# Reading a Nanobody Interface on a PqqD Family Protein

The target is a PqqD family protein from Pseudorhodoplanes sp., possibly a single domain of it. The site spans helices, strands and loops, mixing hydrophobic and charged side chains.

Target sequence: MSVTAVGTTGVGVTVDSVLVRDMTVAAAPIDSGVAVLDLRAGNYVALNAVAGEIWFMLSEPRRVNEIFDILAADYGVGRATLLRDVLPFLQTLVDKRLVRPLDRSEIR

Starting nanobody: DVQLQASGGGSVQAGGSLRLSCVASQNSAGLNNVGWYRQVPGSQRERVALILDGIKLYAGSVEGRFTISRDNAKNSIYLQMNNLKPEDSAVYYCRALVRRSYWGQGTQVTVSS

Predicted complex (target, then binder):
């Protein structure tokens, strides 16, 4: 695995990665946030409010650094915290195929 | 750029109601990721209520008392606050997330016991 990735896919998410949520994934409200489910694979993640905001940001392609900039500005969190907490979360979403990285040919 | 104008704050007795409004500029993008936040001096900004692509989320402390809504035709976001408590006293900020976050200037809510 690369930098902070913990999944089994072999795809390492970095701050330069461009991510987008998978179009086949459903989302629904739950008491503590949002549940996200890949209905075909049965993979699921429960998201709190901040994680739900990140999920919504990924309705369109976004660079991880762009997500970090928004969170830093909105919540006053430092980059070390974002790398420790948010990057592994994004890696988890990729590993569960709820989010996919775009390669350079897809970014236009 | 999106400019947000917040209004509707004021002073009210505990148990009372207020309705906050936030109007986006004419150049605004869609209001699909919007919310209300509040801040008391000396504390971090607290998330109060969000709309995330139609899904409404509330902080536990306001659930059942506050209702977030929007009117896309008017580029407006609302927060109906019922059964207000002194703990709800804060400056309330609206936010819209497009490519980046845009924040309103804040509106003060003061709830007397």
């Amino acid at each position: 695995m690369s930098v902070t990735a913990v999944g089994t896919t072999g795809v390492g998410v970095t701050v330069d990665s461009v991510l987008v949520r998978d179009m086949t994934v459903a989302a629904a409200p739950i008491d503590s946030g949002v549940a996200v489910l890949d209905l075909r694979a049965g993979n699921y993640v429960a998201l709190n409010a901040v994680a739900g905001e990140i999920w919504f940001m990924l309705s369109e392609p976004r660079r991880v650094n762009e997500i970090f900039d928004i969170l830093a500005a909105d919540y006053g969190v430092g980059r070390a915290t974002l790398l420790r907490d948010v990057l592994p979360f994004l890696q988890t979403l990729v590993d569960k195929r709820l989010v996919r990285p775009l390669d350079r040919s897809e970014i236009r | 750029d999106v400019q947000l104008q917040a209004s509707g704050g004021g002073s009210v007795q505990a148990g009372g109601s207020l309705r906050l409004s936030c109007v986006a500029s004419q150049n605004s993008a869609g209001l699909n990721n919007v919310g209300w936040y509040r801040q008391v001096p000396g504390s971090q900004r607290e998330r109060v209520a969000l709309i995330l692509d139609g899904i409404k989320l509330y902080a536990g402390s306001v659930e059942g008392r506050f209702t977030i809504s929007r009117d896309n035709a008017k580029n407006s976001i609302y927060l109906q606050m019922n059964n207000l408590k002194p703990e709800d006293s804060a400056v309330y900020y609206c936010r819209a997330l497009v490519r980046r976050s845009y924040w309103g200037q804040g509106t003060q809510v003061t709830v007397s016991s």

Every structure and binding outcome here is computed, not measured. Numbering runs sequentially along each chain, without an antibody scheme. Changes always refer to the nanobody and are made to the working design, the best so far.

## CDR2 and CDR3 across the site

I55R+L57F+L97I+R99K alters Ile55 and Leu57, which lie against the target's strands; Leu97, against target Met57 and Ile70; and Arg99, paired with target Glu66. True or false: this variant and the starting design bind about equally?

Prediction: False; it binds far worse. No reliable pose emerges, and no single change can be blamed.

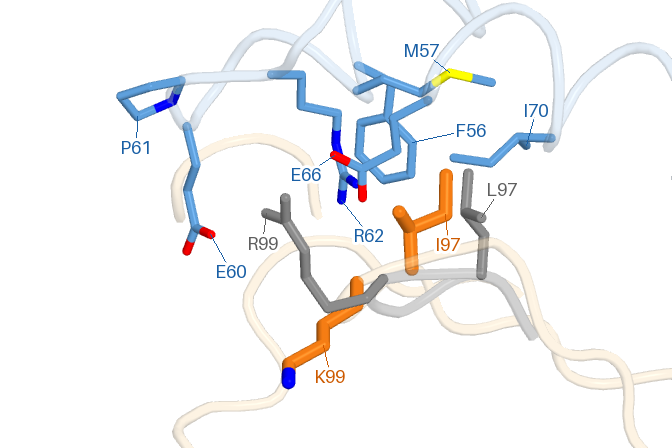
R99K and L97I near target Met57, Glu66 and Ile70, with old side chains gray, new ones orange and target residues blue. Throughout, dashed lines are the polar contacts of just the one model drawn; the description keeps to bonds found in a majority of the models.

I55V+L57V+R95I+L97K shortens both strand contacts and replaces Leu97 and Arg95, which forms salt bridges with target Glu53 and Asp74. Which describes this variant, a stronger binder or a weaker one?

Prediction: A much weaker one, with no dependable pose. Lost charge pairing and hydrophobic contact may both contribute.

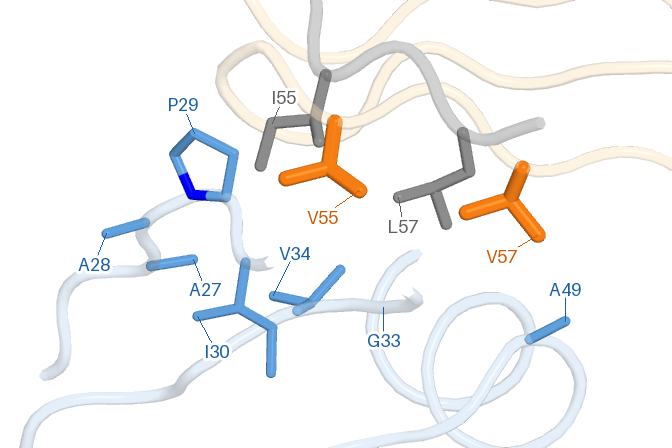
I55V and L57V near target Ala27, Pro29 and Val34.

A29V+G30N+L52D+V98L alters two CDR1 residues without steady contacts; Leu52, against target Glu53; and Val98, which makes a backbone hydrogen bond with target Arg62. Would adopting it improve binding?

Prediction: Yes, and it becomes the working design. The pose shifts, with binder Asp52 touching target Phe56 and pairing with target Arg21, while binder Leu98 keeps the backbone bond. The salt bridge may help, though its effect is not isolated.

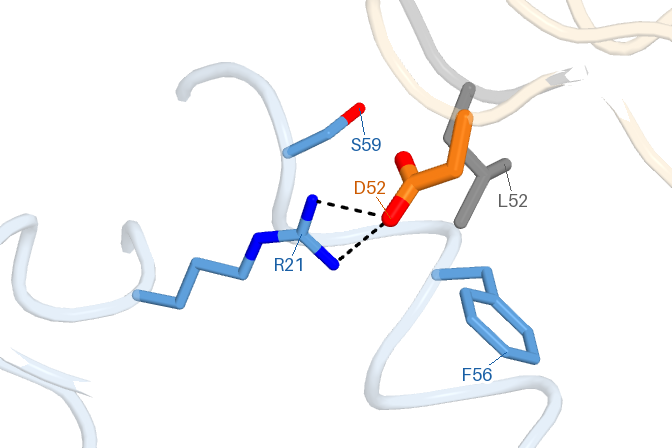
L52D near target Arg21, Phe56 and Ser59, with the old binder laid onto the new pose.

D52E+A59M lengthens that aspartate and replaces Ala59, which grazes target Asp31. What is the effect on binding?

Prediction: Negative. Binder Glu52 keeps both partners and reaches target Ser59, but binder Arg47 loses its hydrogen bond to the backbone of target Ala49. The longer acid may nudge the interface out of register.

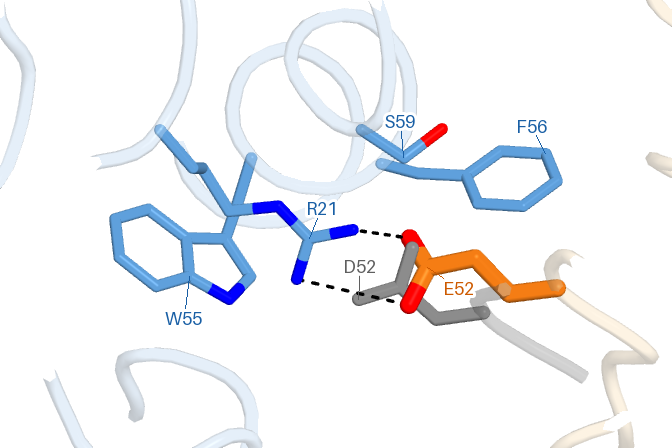
D52E near target Arg21, Phe56 and Ser59.

G54N replaces a CDR2 glycine that has no steady target contact. Is this variant stronger or weaker than the working design?

Prediction: Neither; it is about on par and is not kept. The asparagine also finds no lasting partner, which probably explains the tie.

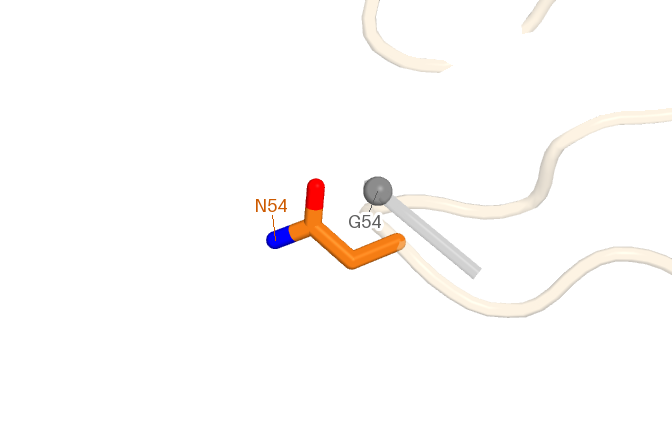
G54N, with no target residue close enough to draw.

Y58D+L97I replaces Tyr58, which brushes target Pro29, and Leu97, which rests on target Met57. What is the likely effect?

Prediction: A large loss in binding. Binder Asp58 still brushes the proline, while binder Ile97 meets target Phe56 instead of Met57. Altered branching or the added charge could be responsible.

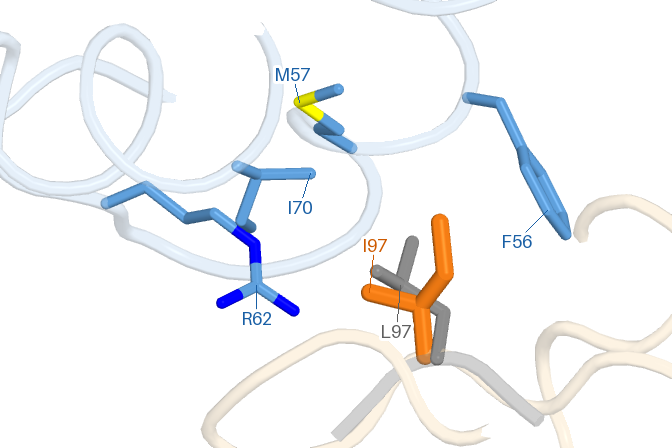
L97I near target Phe56, Met57 and Ile70.

L50R+R99K replaces Leu50, against target Phe56, and Arg99, now only skimming target Arg62, Glu66 and Ile70. True or false: binding stays about equal?

Prediction: False; the variant binds worse. Binder Arg50 only grazes target Glu53, binder Lys99 stays peripheral, and two framework hydrogen bonds to the target backbone disappear. Losing the leucine's contact is a plausible cause.

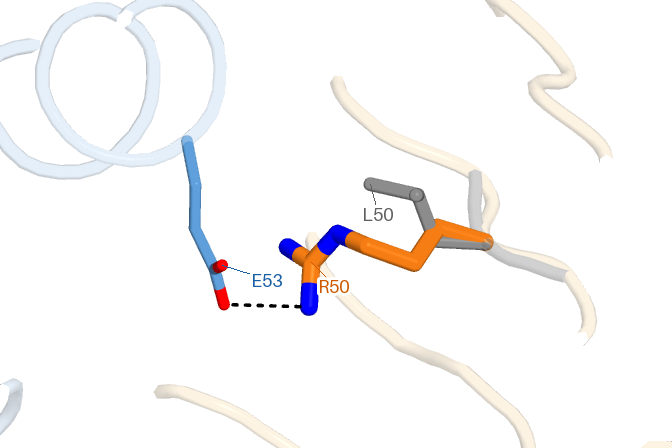
L50R near target Glu53, with the old binder laid onto the new pose.

Y58R+L98W+R99K+S101L alters the lightly engaged Tyr58 and Arg99, plus Leu98 and Ser101, hydrogen-bonded to target Arg62 and Asp74 respectively. Is it better described as stronger or weaker?

Prediction: Much weaker, without a convincing pose. Leucine cannot replace serine's hydroxyl, and tryptophan may crowd the loop, but these effects cannot be separated.

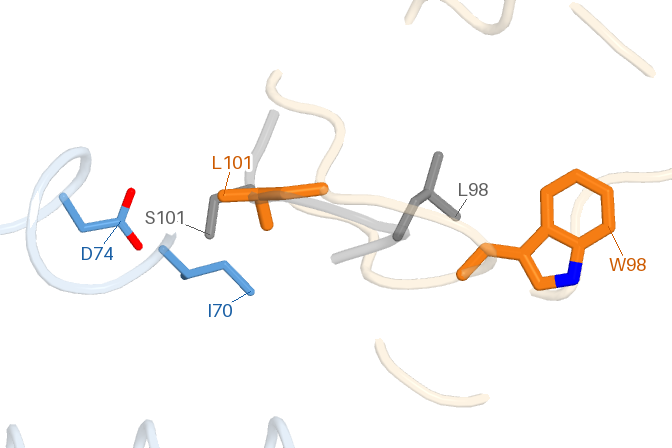
S101L and L98W near target Ile70 and Asp74.

## CDR2, the target's strands and its Phe56

L57F enlarges a leucine that touches target Pro29 and Phe56. Would swapping to this variant improve binding?

Prediction: Yes, and the change is carried forward. The ring keeps both contacts and adds target Ala27 and Ala28. Broader hydrophobic coverage apparently outweighs losing binder Arg47's bond to target Ala49.

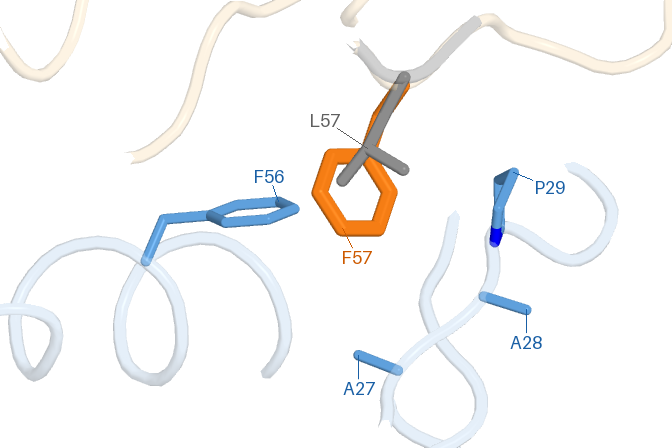
L57F near target Ala27, Ala28, Pro29 and Phe56.

D53G+I55N replaces two CDR2 residues that no longer touch the target steadily. How is binding affected?

Prediction: Positively, making this the working design. Neither new residue gains a steady contact, but binder Asn33 hydrogen-bonds to target Ser59, binder Arg47 regains target Ala49, and binder Phe57 reaches target Val34. The benefit seems indirect, perhaps through loop shape.

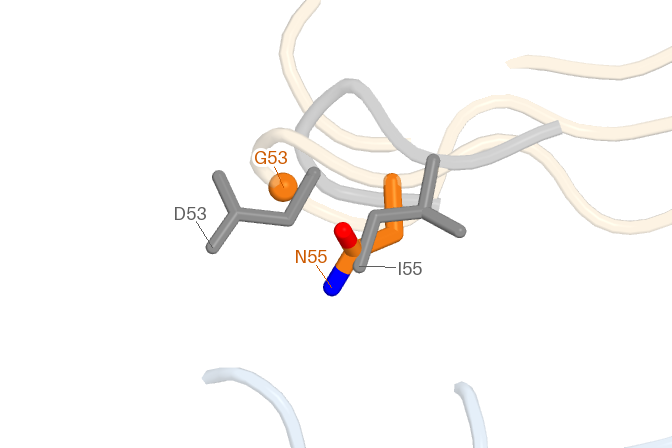
D53G and I55N, with no target residue close enough to draw.

L50R, now alone, replaces the leucine resting on target Phe56. Is the variant stronger or weaker than the working design?

Prediction: Far weaker. Arginine still touches that ring, so the contacts do not explain the drop. Partly burying a charge may be costly.

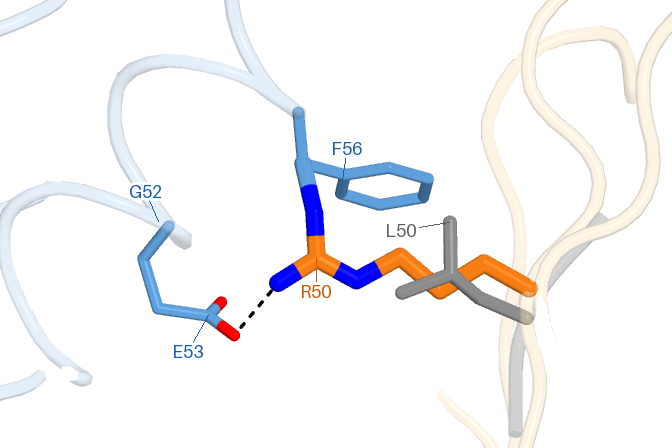
L50R near target Gly52, Glu53 and Phe56.

F57Y adds a hydroxyl to the ring covering target Ala27, Ala28, Pro29, Val34 and Phe56. What effect is likely?

Prediction: A loss in binding. Tyrosine gives up target Ala28 and Val34, and the hydrogen bonds to target Ser59 and Ala49 disappear. The polar tip probably suits this nonpolar patch poorly.

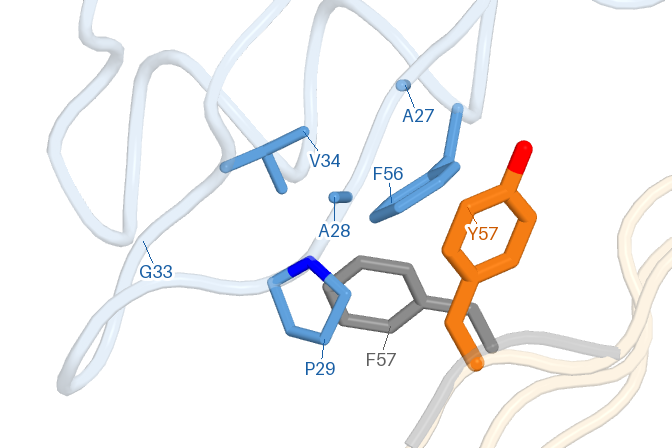
F57Y near target Ala28, Pro29, Val34 and Phe56.

## Both loops and the target's helices

L50N+Y58R+R99Q+S101N alters Leu50, against target Phe56; the peripheral Tyr58 and Arg99; and Ser101, bonded to target Asp74. True or false: the variant binds about as well as the working design?

Prediction: False; it binds far worse and has no trustworthy pose. A polar residue at binder position 50 may contribute, in line with L50R.

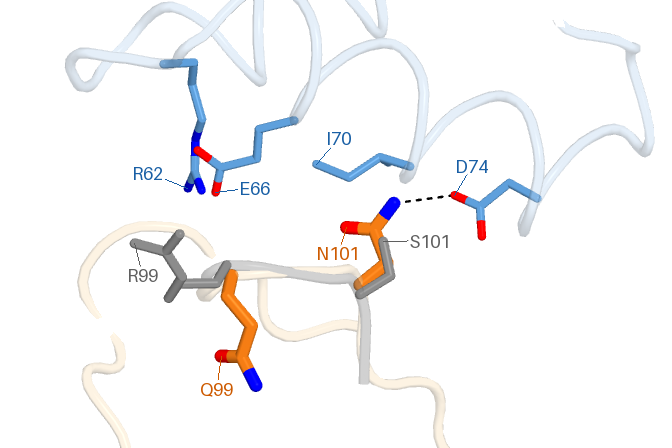
S101N and R99Q near target Arg62, Glu66 and Asp74.

N30L+L50D+F57M+S101A replaces Asn30, which grazes target Glu60; Leu50 and Phe57, both against target Phe56; and the serine bonded to target Asp74. Which fits, a stronger binder or a weaker one?

Prediction: A far weaker one, with no reliable placement. Charge beside a hydrophobic surface, a missing ring and a missing hydroxyl could each matter.

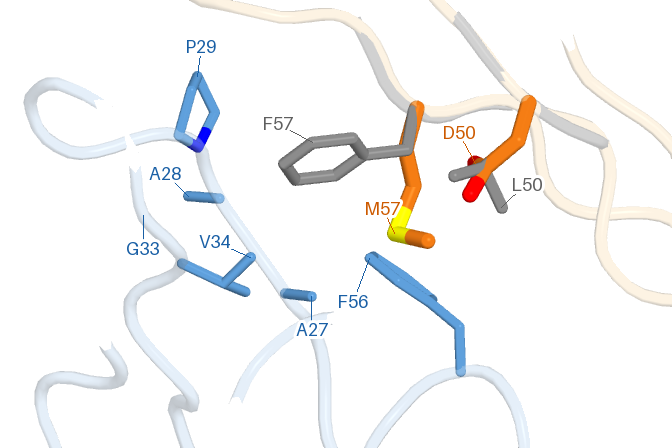
F57M and L50D near target Pro29, Val34 and Phe56, with the variant laid onto the earlier pose.

L97Y+R99L replaces Leu97, nestled among target Met57, Arg62 and Ile70, and the loosely engaged Arg99. Would this swap improve the working design?

Prediction: No, it is a large setback, leaving the pose uncertain. Tyrosine may be too bulky there, though the second change could share the blame.

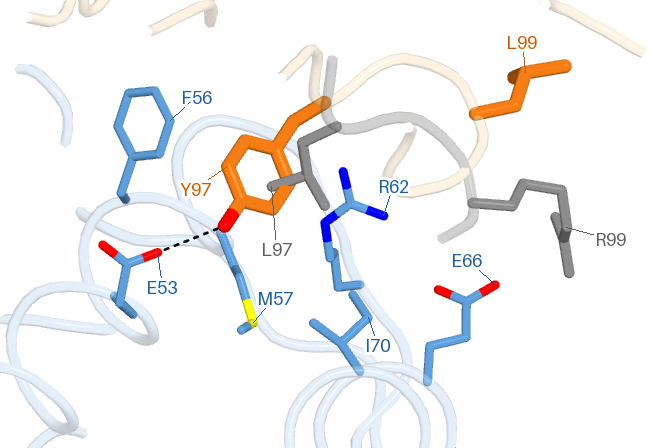
L97Y and R99L near target Met57, Arg62, Glu66 and Ile70.

L97E puts an acid in place of that same leucine. What is its effect on binding?

Prediction: Negative, and strongly so. No dependable pose remains. Despite nearby target Arg62, this spot appears to need nonpolar contact with target Met57 and Ile70.

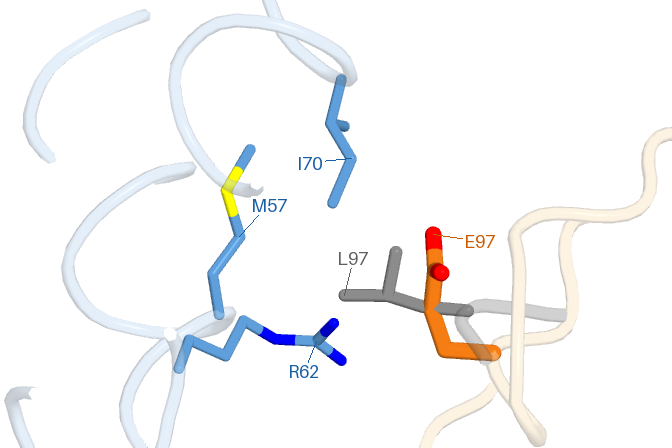
L97E near target Met57, Arg62 and Ile70, with the variant laid onto the earlier pose.

R95Q replaces the arginine bridging target Glu53 and Asp74. Does the variant bind more strongly or more weakly?

Prediction: Far more weakly, with no settled pose. Neutral glutamine cannot form either salt bridge, suggesting that this pairing anchors the interface.

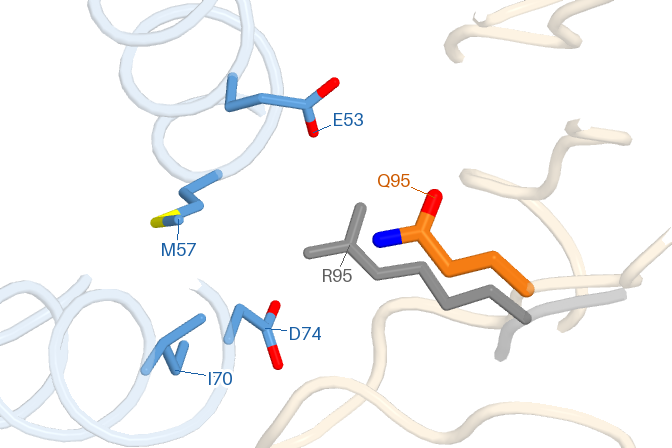
R95Q near target Glu53 and Asp74.

D52L+N55I+F57L+L98V restores four starting residues. It replaces Asp52, paired with target Arg21; the unengaged Asn55; Phe57, on the target's strands; and Leu98, backbone-bonded to target Arg62. What is the likely effect?

Prediction: A large loss in binding, and no credible pose. Removing the salt bridge and the ring together is a reasonable explanation.

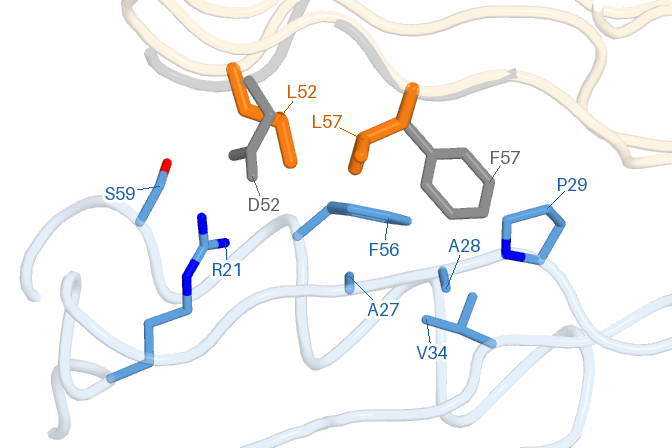
F57L and D52L near target Arg21, Pro29 and Phe56, with the variant laid onto the earlier pose.

## The whole interface

The best design carries A29V+G30N+L52D+D53G+I55N+L57F+V98L. It is predicted to bind far better than the start, with a confidently modelled interface.

Final sequence: DVQLQASGGGSVQAGGSLRLSCVASQNSVNLNNVGWYRQVPGSQRERVALIDGGNKFYAGSVEGRFTISRDNAKNSIYLQMNNLKPEDSAVYYCRALLRRSYWGQGTQVTVSS

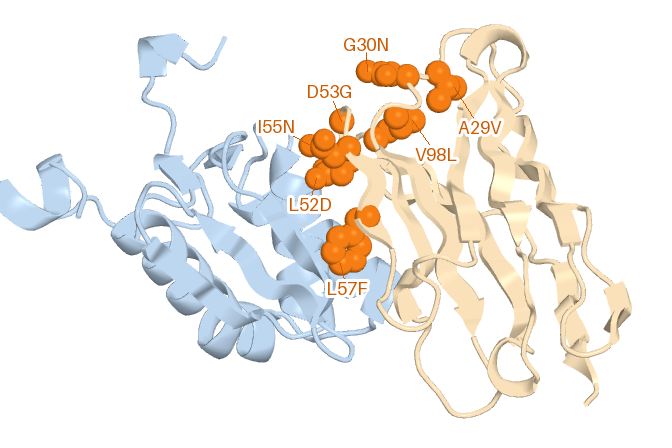
The final complex, with the target pale blue, the binder pale orange and side chains that differ from the start as orange spheres.

The predictions favor hydrophobic contacts flanked by matched charges. Binder Leu50 and Phe57 meet target Phe56, with Phe57 also covering the target's strands, and binder Leu97 fits against target Met57 and Ile70. Binder Arg95 pairs with target Glu53 and Asp74, and the short acid at binder position 52 pairs with target Arg21.

Binder Tyr37 and Arg47 also engage target Glu53, while binder Ser101 and Trp103 hydrogen-bond to target Asp74, although none is tested alone. Positions without direct contacts can matter too, as D53G+I55N suggests.

The predictions argue against adding charge at binder positions 50 or 97, neutralizing position 95, or putting a hydroxyl on the ring at 57. Every variant replacing binder Tyr58 or Ser101 also fares poorly, though always alongside other changes.